# Changing a nanobody's interface with a transglycosylase SLT domain protein

The target is a transglycosylase SLT domain-containing protein from Ectothiorhodospiraceae.

Target sequence: MRAALAAGLALTLATQAVAGVPEGYHRVAQAEGVPADVLYALAAAESGARLSTGAARPWPWTLNVGGRPERYRTYREALDALERHLAAGKRNIDIGLMQVNWRWHEARLQDPARALDPYRNLRIGAAILREQYERSGHWLEASGLYHAPSNTTNAARHRARVQHHLEALP

Starting nanobody, numbered sequentially along the chain: QVQLVESGGGLVQPGRSLRLSCAASGYIKGTDEFAWYRQAPGKQRELVASIESDDKTPYADSVKGRFTISRDNGKNTVYLQMNSLKPEDTAVYYCNVWTDMYWGQGTQVTVSS

Co-folded model of the target and the binder:
């Protein structure tokens, strides 16, 4: 009888968000086995819209098409743009909150609507981050490899960007 | 800082209706989009419906024509009207500030005869 009360209390406490990192990041991080603060910092580095305070806010309606960034106000605008790019034959597209690349991860992304879904995109990005950690053994290094798995210089540069966002968390 | 509280779930028979509510606190400006997700046992969360500032909303194919998302900005509340409920709609329903990944605790909807 006493064990059930303790378990219930522990579950309640485990659902509370850490300050500065939204609850949805904590839930995905736990499910995918990655640190929530690194996941959020990576999202900020990948899709961040810069605020007047100098901090970045991850923005899910973000595409990068062959190196050209595109930011949209709404899901529908982003989805319409993504569908037009794919219909035009473009495949090198970084999509959404975590900037998951269509050409390399099409099987995980499945379709344009699912690819832009912030929850699904975050979950896929977290899984990719974990896989890079399994190779490197270090979360910040994994975040650099997430962006540039075959380019050591670009990976180091991206790792520094992620570290900056991580250090900006309260 | 942002808190979302879902309510209105329950146990109902197939063909009946429920109206879910999501009350947002500490979040008054700049929110353009909310979403309802659901998670059935053993499955991942899936998007059900979202609402944008221009009232254009995507719905999951399985709920089109049966579910309606709406919003009352005066109360800072988002609603999901669920009509013609089916057993496959059984899930925990979560409200979400879609662009910022803030979630509520969820409300259980169970549809069984």
């Amino acid at each position: 009888m006493r064990a059930a009360l303790a378990a219930g209390l522990a579950l309640t406490l485990a659902t509370q968000a850490v300050a500065g990192v939204p609850e949805g990041y904590h839930r995905v991080a736990q499910a995918e086995g990655v640190p929530a603060d690194v996941l959020y910092a990576l999202a900020a580095a990948e899709s961040g819209a810069r605020l007047s305070t100098g901090a970045a806010r991850p923005w899910p309606w973000t595409l990068n098409v062959g190196g050209r960034p595109e930011r949209y106000r709404t899901y529908r605008e982003a989805l319409d743009a993504l569908e037009r790019h794919l219909a035009a034959g473009k495949r090198n597209i970084d999509i959404g909150l975590m900037q998951v690349n269509w050409r390399w991860h099409e099987a995980r992304l499945q379709d344009p609507a699912r690819a832009l879904d912030p929850y699904r995109n975050l979950r896929i990005g977290a899984a990719i981050l974990r896989e890079q950690y399994e190779r490197s053994g270090h979360w910040l290094e994994a975040s650099g490899l997430y962006h540039a798995p075959s380019n050591t210089t670009n990976a180091a540069r991206h790792r520094a960007r992620v570290q900056h966002h991580l250090e900006a968390l309260p | 800082q942002v808190q979302l509280v879902e309510s209105g779930g329950g146990l109902v028979q197939p063909g009946r209706s429920l109206r879910l509510s999501c009350a947002a606190s500490g979040y008054i400006k700049g929110t353009d989009e909310f979403a309802w997700y659901r998670q059935a046992p053993g499955k991942q969360r899936e998007l059900v419906a979202s609402i944008e500032s221009d009232d254009k909303t995507p719905y999951a194919d399985s709920v089109k024509g049966r579910f309606t998302i709406s919003r009352d900005n005066g109360k800072n509340t988002v609603y999901l009207q669920m009509n013609s409920l089916k057993p496959e709609d059984t899930a925990v329903y979560y409200c979400n500030v879609w662009t910022d990944m803030y979630w509520g605790q969820g409300t259980q909807v169970t549809v069984s005869s």

All structures and effects on binding here are computed from a model's judgment of the interface, not measured.

## 1. P58I

P58I, in CDR2, is predicted to improve binding and becomes the incumbent. Like proline, isoleucine rests against target Tyr75, and its larger hydrophobic side chain may cover that ring better. Elsewhere, binder Met101 picks up target Leu122, while binder Glu33 stops packing against target Trp61.

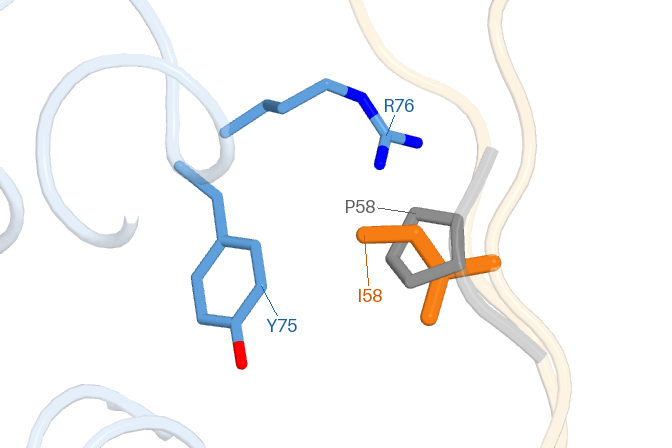
P58I beside target Tyr75 and Arg76, with the old side chain gray, the new one orange and target residues blue. Each close-up shows one of several predicted models, with close polar atoms joined by dashes; the description keeps to bonds found in a majority of the models.

## 2. E52F

With E52F, predicted affinity is far lower, so the incumbent stays. Glu52 in CDR2 hydrogen-bonds to the backbone of target Tyr75 and Arg76. A phenyl ring cannot do that, which may be why the model finds no convincing placement for this candidate.

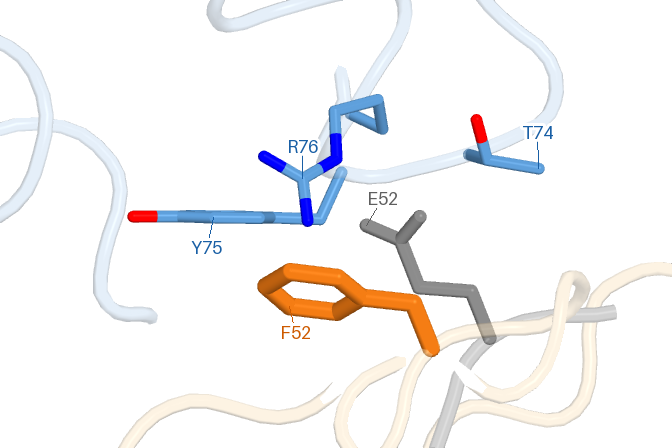
E52F near target Thr74, Tyr75 and Arg76.

## 3. E33D + M101L

E33D + M101L is predicted to improve binding, and both changes carry forward. In CDR1, the shorter Asp33 only grazes target Trp61, where glutamate made a hydrogen bond. In CDR3, Leu101 keeps the backbone hydrogen bond to target Gly24 and the packing on Pro118, Tyr119 and Leu122, though not on Gly24 and Tyr25. Binder Gln44 and Glu52 gain packing on target Arg123 and Tyr75, respectively. Neither change can be credited alone.

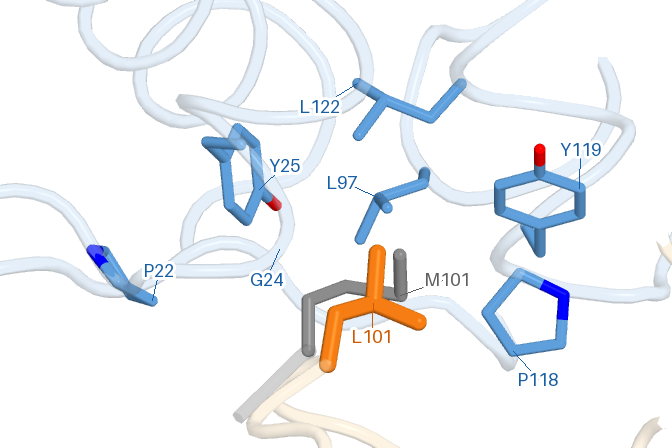
M101L among target Gly24, Tyr25, Pro118, Tyr119 and Leu122.

## 4. T99W

T99W is predicted to impair binding severely and is dropped. Thr99 in CDR3 nestles against target Trp59, Pro60 and Trp61. The candidate has no reliable pose, plausibly because an indole is too big for that space.

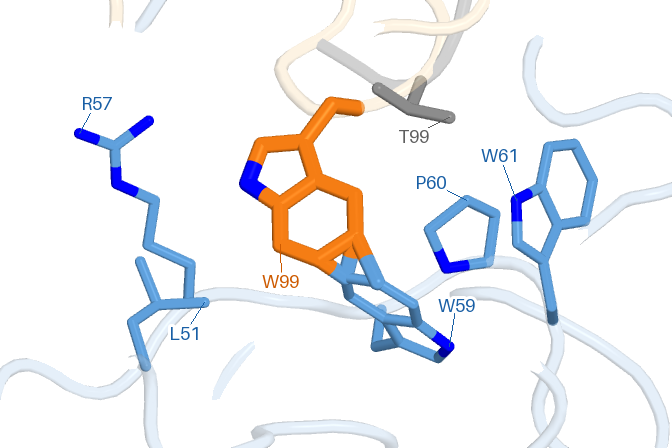
T99W by target Arg57, Trp59, Pro60 and Trp61.

## 5. E52V + D54T

Predicted affinity falls steeply with E52V + D54T, and neither CDR2 change is kept. Glu52 lies against target Thr74 and Tyr75 and hydrogen-bonds to the latter's backbone, while Asp54 brushes target Arg73. Removing both acids beside an arginine may be costly, but with no dependable pose the cause is uncertain.

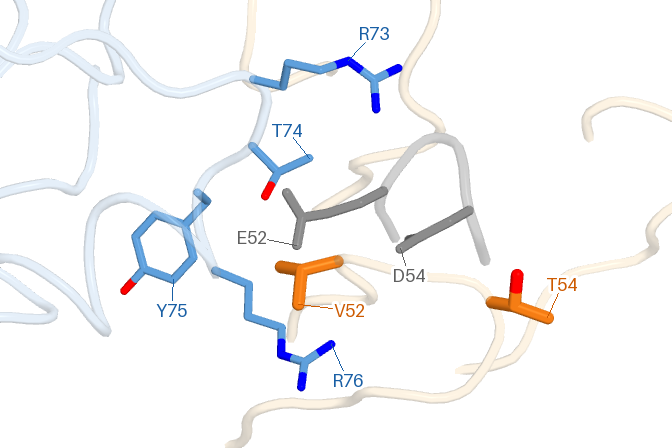
E52V + D54T near target Arg73, Thr74, Tyr75 and Arg76.

## 6. L101H

For L101H, predicted affinity is much lower, and leucine stays. Its side chain sits on target Pro118, Tyr119 and Leu122, a largely hydrophobic patch that methionine also occupies. A rigid, polar imidazole probably suits it poorly, and the model cannot settle on a complex.

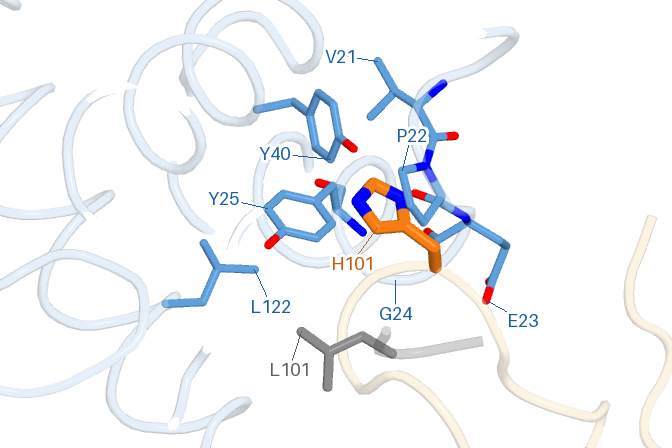
L101H laid onto the earlier design's pose, near target Gly24, Tyr25 and Leu122.

## 7. T31R + K56N + T99I + L101P

T31R + K56N + T99I + L101P is predicted to impair binding heavily and is discarded. Binder Thr31 and Lys56 have no steady target contacts, so suspicion falls on CDR3. Isoleucine adds bulk by target Trp59 to Trp61, and proline lacks the backbone NH that could bond to target Gly24. No trustworthy pose emerges, and the individual effects remain unknown.

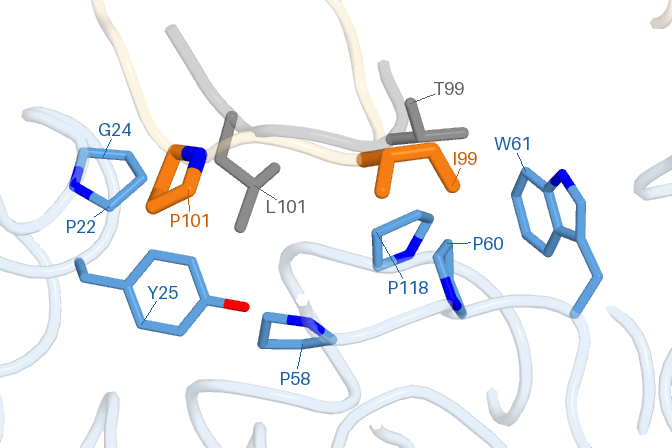
T99I + L101P laid onto the earlier design's pose, near target Gly24, Pro60, Trp61 and Pro118.

## 8. I58V

I58V leaves predicted affinity about the same, so the incumbent keeps isoleucine. Both residues lean on target Tyr75, suggesting that either branched hydrophobic side chain is enough.

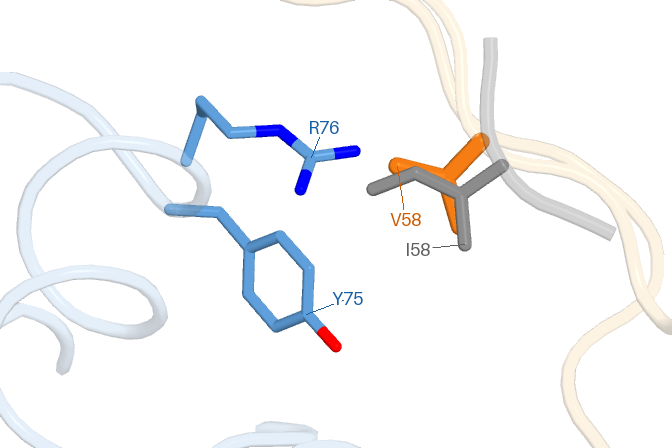
I58V beside target Tyr75 and Arg76.

## 9. K29D + T31D + E52D + K56S

Predicted affinity is higher with K29D + T31D + E52D + K56S, the new incumbent. Binder positions 29, 31 and 56 make no consistent target contact before or after. Asp52 only skims target Thr74, giving up glutamate's packing and its bond to the Tyr75 backbone, while binder Asp33 gains a hydrogen bond to target Trp61.

These contacts explain little. The added negative charge may complement target Arg57, Arg73 and Arg76, and position 52 may need an acid more than a particular hydrogen bond.

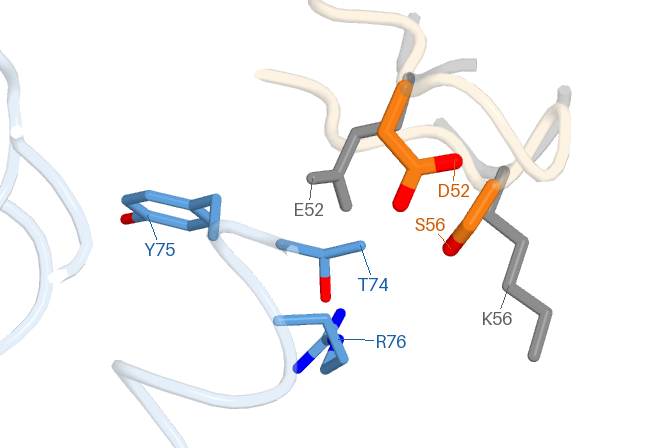
E52D + K56S near target Thr74, Tyr75 and Arg76.

## 10. T99V

T99V is predicted to impair binding and is not kept. Valine still meets target Trp59 and Pro60 but loses Trp61. It is nearly threonine's size, so the missing hydroxyl probably matters.

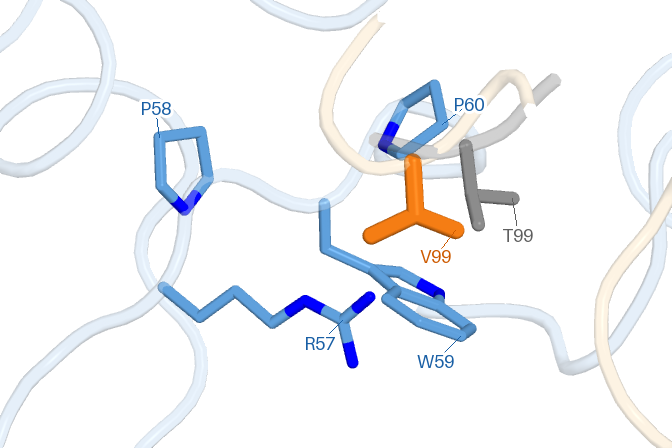
T99V with the old binder laid onto the new pose, near target Arg57, Trp59 and Pro60.

## 11. I58V + T99N

I58V + T99N gives far lower predicted affinity, and the incumbent stands. Val58 still touches target Tyr75, while Asn99 keeps target Trp59 and Pro60 but not Trp61. Binder Gln44 loses its hydrogen bond to target Arg123, although binder Leu101 and Trp103 gain some packing. Since I58V was neutral earlier, T99N is the likely cause: polarity without threonine's branched shape seems insufficient.

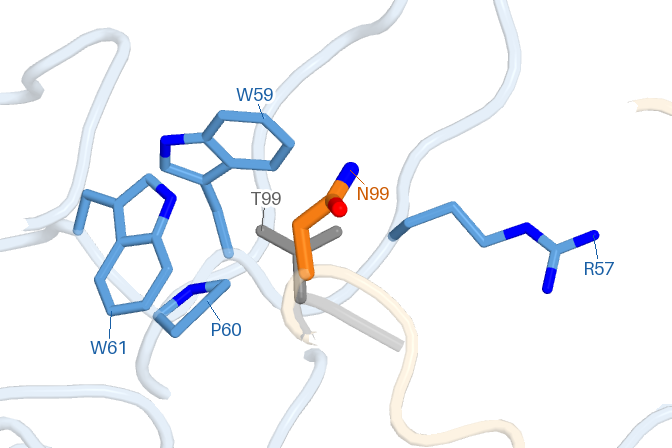
T99N by target Arg57, Trp59, Pro60 and Trp61.

## 12. D100Y

Predicted affinity is essentially unchanged by D100Y, so aspartate stays. This CDR3 residue forms a salt bridge with target Arg57. Tyrosine instead hydrogen-bonds to that arginine and packs against it, apparently an even trade.

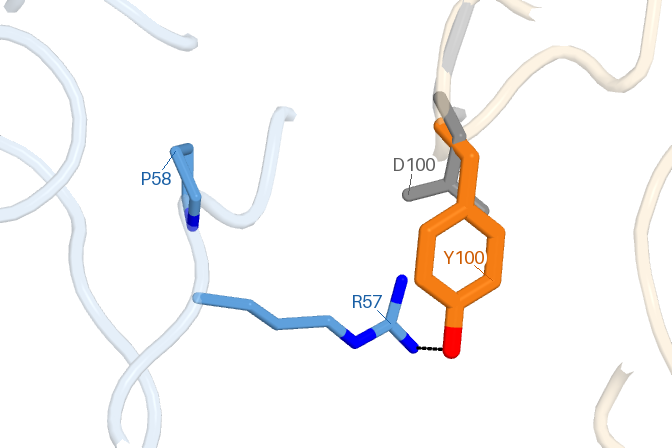
D100Y next to target Arg57 and Pro58.

## 13. Y102M

With Y102M, at the end of CDR3, predicted affinity is lower and the change is dropped. Methionine keeps tyrosine's contact with target Pro22 and adds Glu23, but binder Gln44 loses its hydrogen bond to target Arg123. That distant loss may contribute, as the local contacts do not explain the decline.

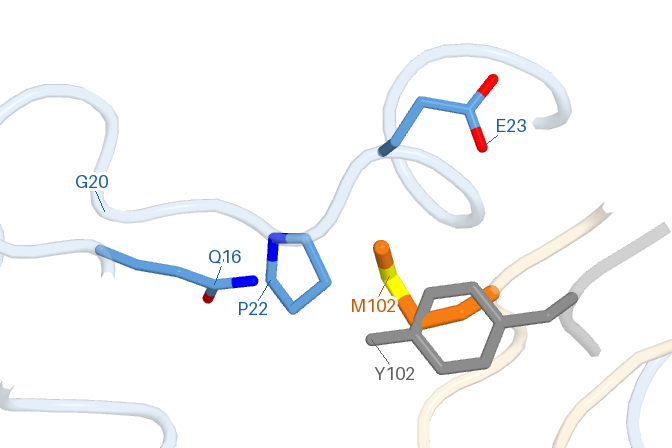
Y102M near target Pro22 and Glu23.

## 14. S53N + I58V + D100S + Y102N

S53N + I58V + D100S + Y102N makes little difference to predicted binding, and the incumbent remains. Val58 keeps target Tyr75. Binder position 53 gives up its hydrogen bond to target Arg73, position 100 its salt bridge to Arg57, and position 102 its packing on Pro22, leaving only glancing contacts. These interactions look dispensable, although the changes could offset one another.

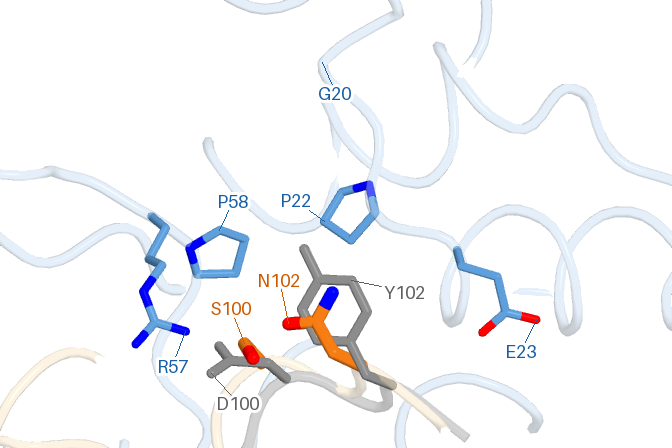
D100S + Y102N near target Pro22, Glu23 and Arg57.

## 15. W98M

W98M is predicted to improve binding and is adopted. In CDR3, methionine contacts the same target residues as tryptophan: Trp61, Tyr75 and Pro118. Binder Asp31 gains packing and a salt bridge with target Arg73, and binder Asp33 now packs on Trp61. In exchange, binder Thr99 loses Trp61 and binder Leu101 loses its backbone bond to target Gly24. The slimmer, flexible side chain may let CDR1 settle closer.

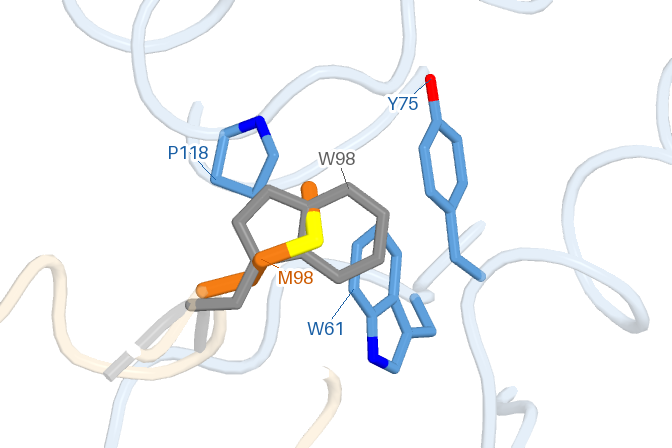
W98M among target Trp61, Tyr75 and Pro118.

## 16. D29Y + D33L + D52N + L101H

D29Y + D33L + D52N + L101H is predicted to impair binding drastically and is set aside. It removes binder Asp29, which grazes target Arg57, Asp33, which hydrogen-bonds to target Trp61 and the Tyr75 backbone, and Asp52, which packs on target Thr74. The candidate has no credible pose. L101H alone had that effect earlier, so the lost acids cannot be judged separately.

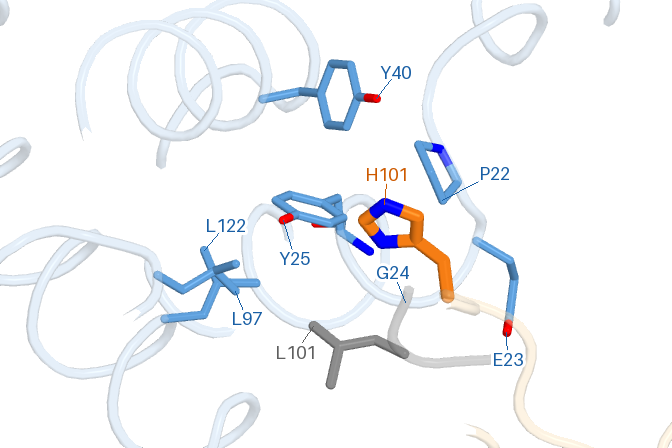
L101H laid onto the earlier design's pose, near target Gly24, Tyr25 and Leu122.

## What this target wants

Candidate 15 is the best overall, carrying K29D + T31D + E33D + E52D + K56S + P58I + W98M + M101L. Its modelled interface is confident, and its predicted binding is far better than the starting nanobody's.

Final sequence: QVQLVESGGGLVQPGRSLRLSCAASGYIDGDDDFAWYRQAPGKQRELVASIDSDDSTIYADSVKGRFTISRDNGKNTVYLQMNSLKPEDTAVYYCNVMTDLYWGQGTQVTVSS

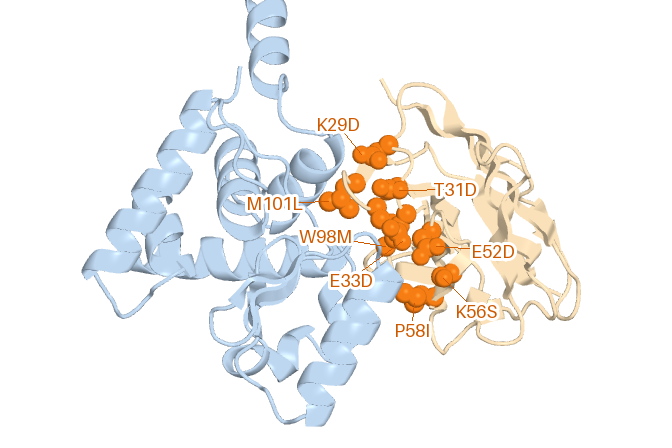
The final complex, with the target pale blue, the binder pale orange and side chains that differ from the start as orange spheres.

The predictions favor aliphatic side chains on the target's aromatic and proline-rich surface: isoleucine or valine at binder position 58 against Tyr75, methionine at 98 among Trp61, Tyr75 and Pro118, and leucine at 101 on Pro118 and Tyr119. At 99, beside target Trp59 and Pro60, they favor threonine, whose final pose includes a hydrogen bond to target Arg57.

They also favor acidic CDR1 and CDR2 loops, though those changes came in groups. Binder Asp31 and Asp54 pair with target Arg73, Asp33 bonds to target Trp61 and the Tyr75 backbone, and Asp52 sits on target Thr74. Framework Tyr37, Gln44, Arg45 and Trp103 all meet target Tyr119 but were never varied. Binder position 100 appears tolerant.

The predictions argue against replacing binder Thr99, putting histidine at 101 or methionine at 102, and swapping the acid at 52 for a hydrophobic residue.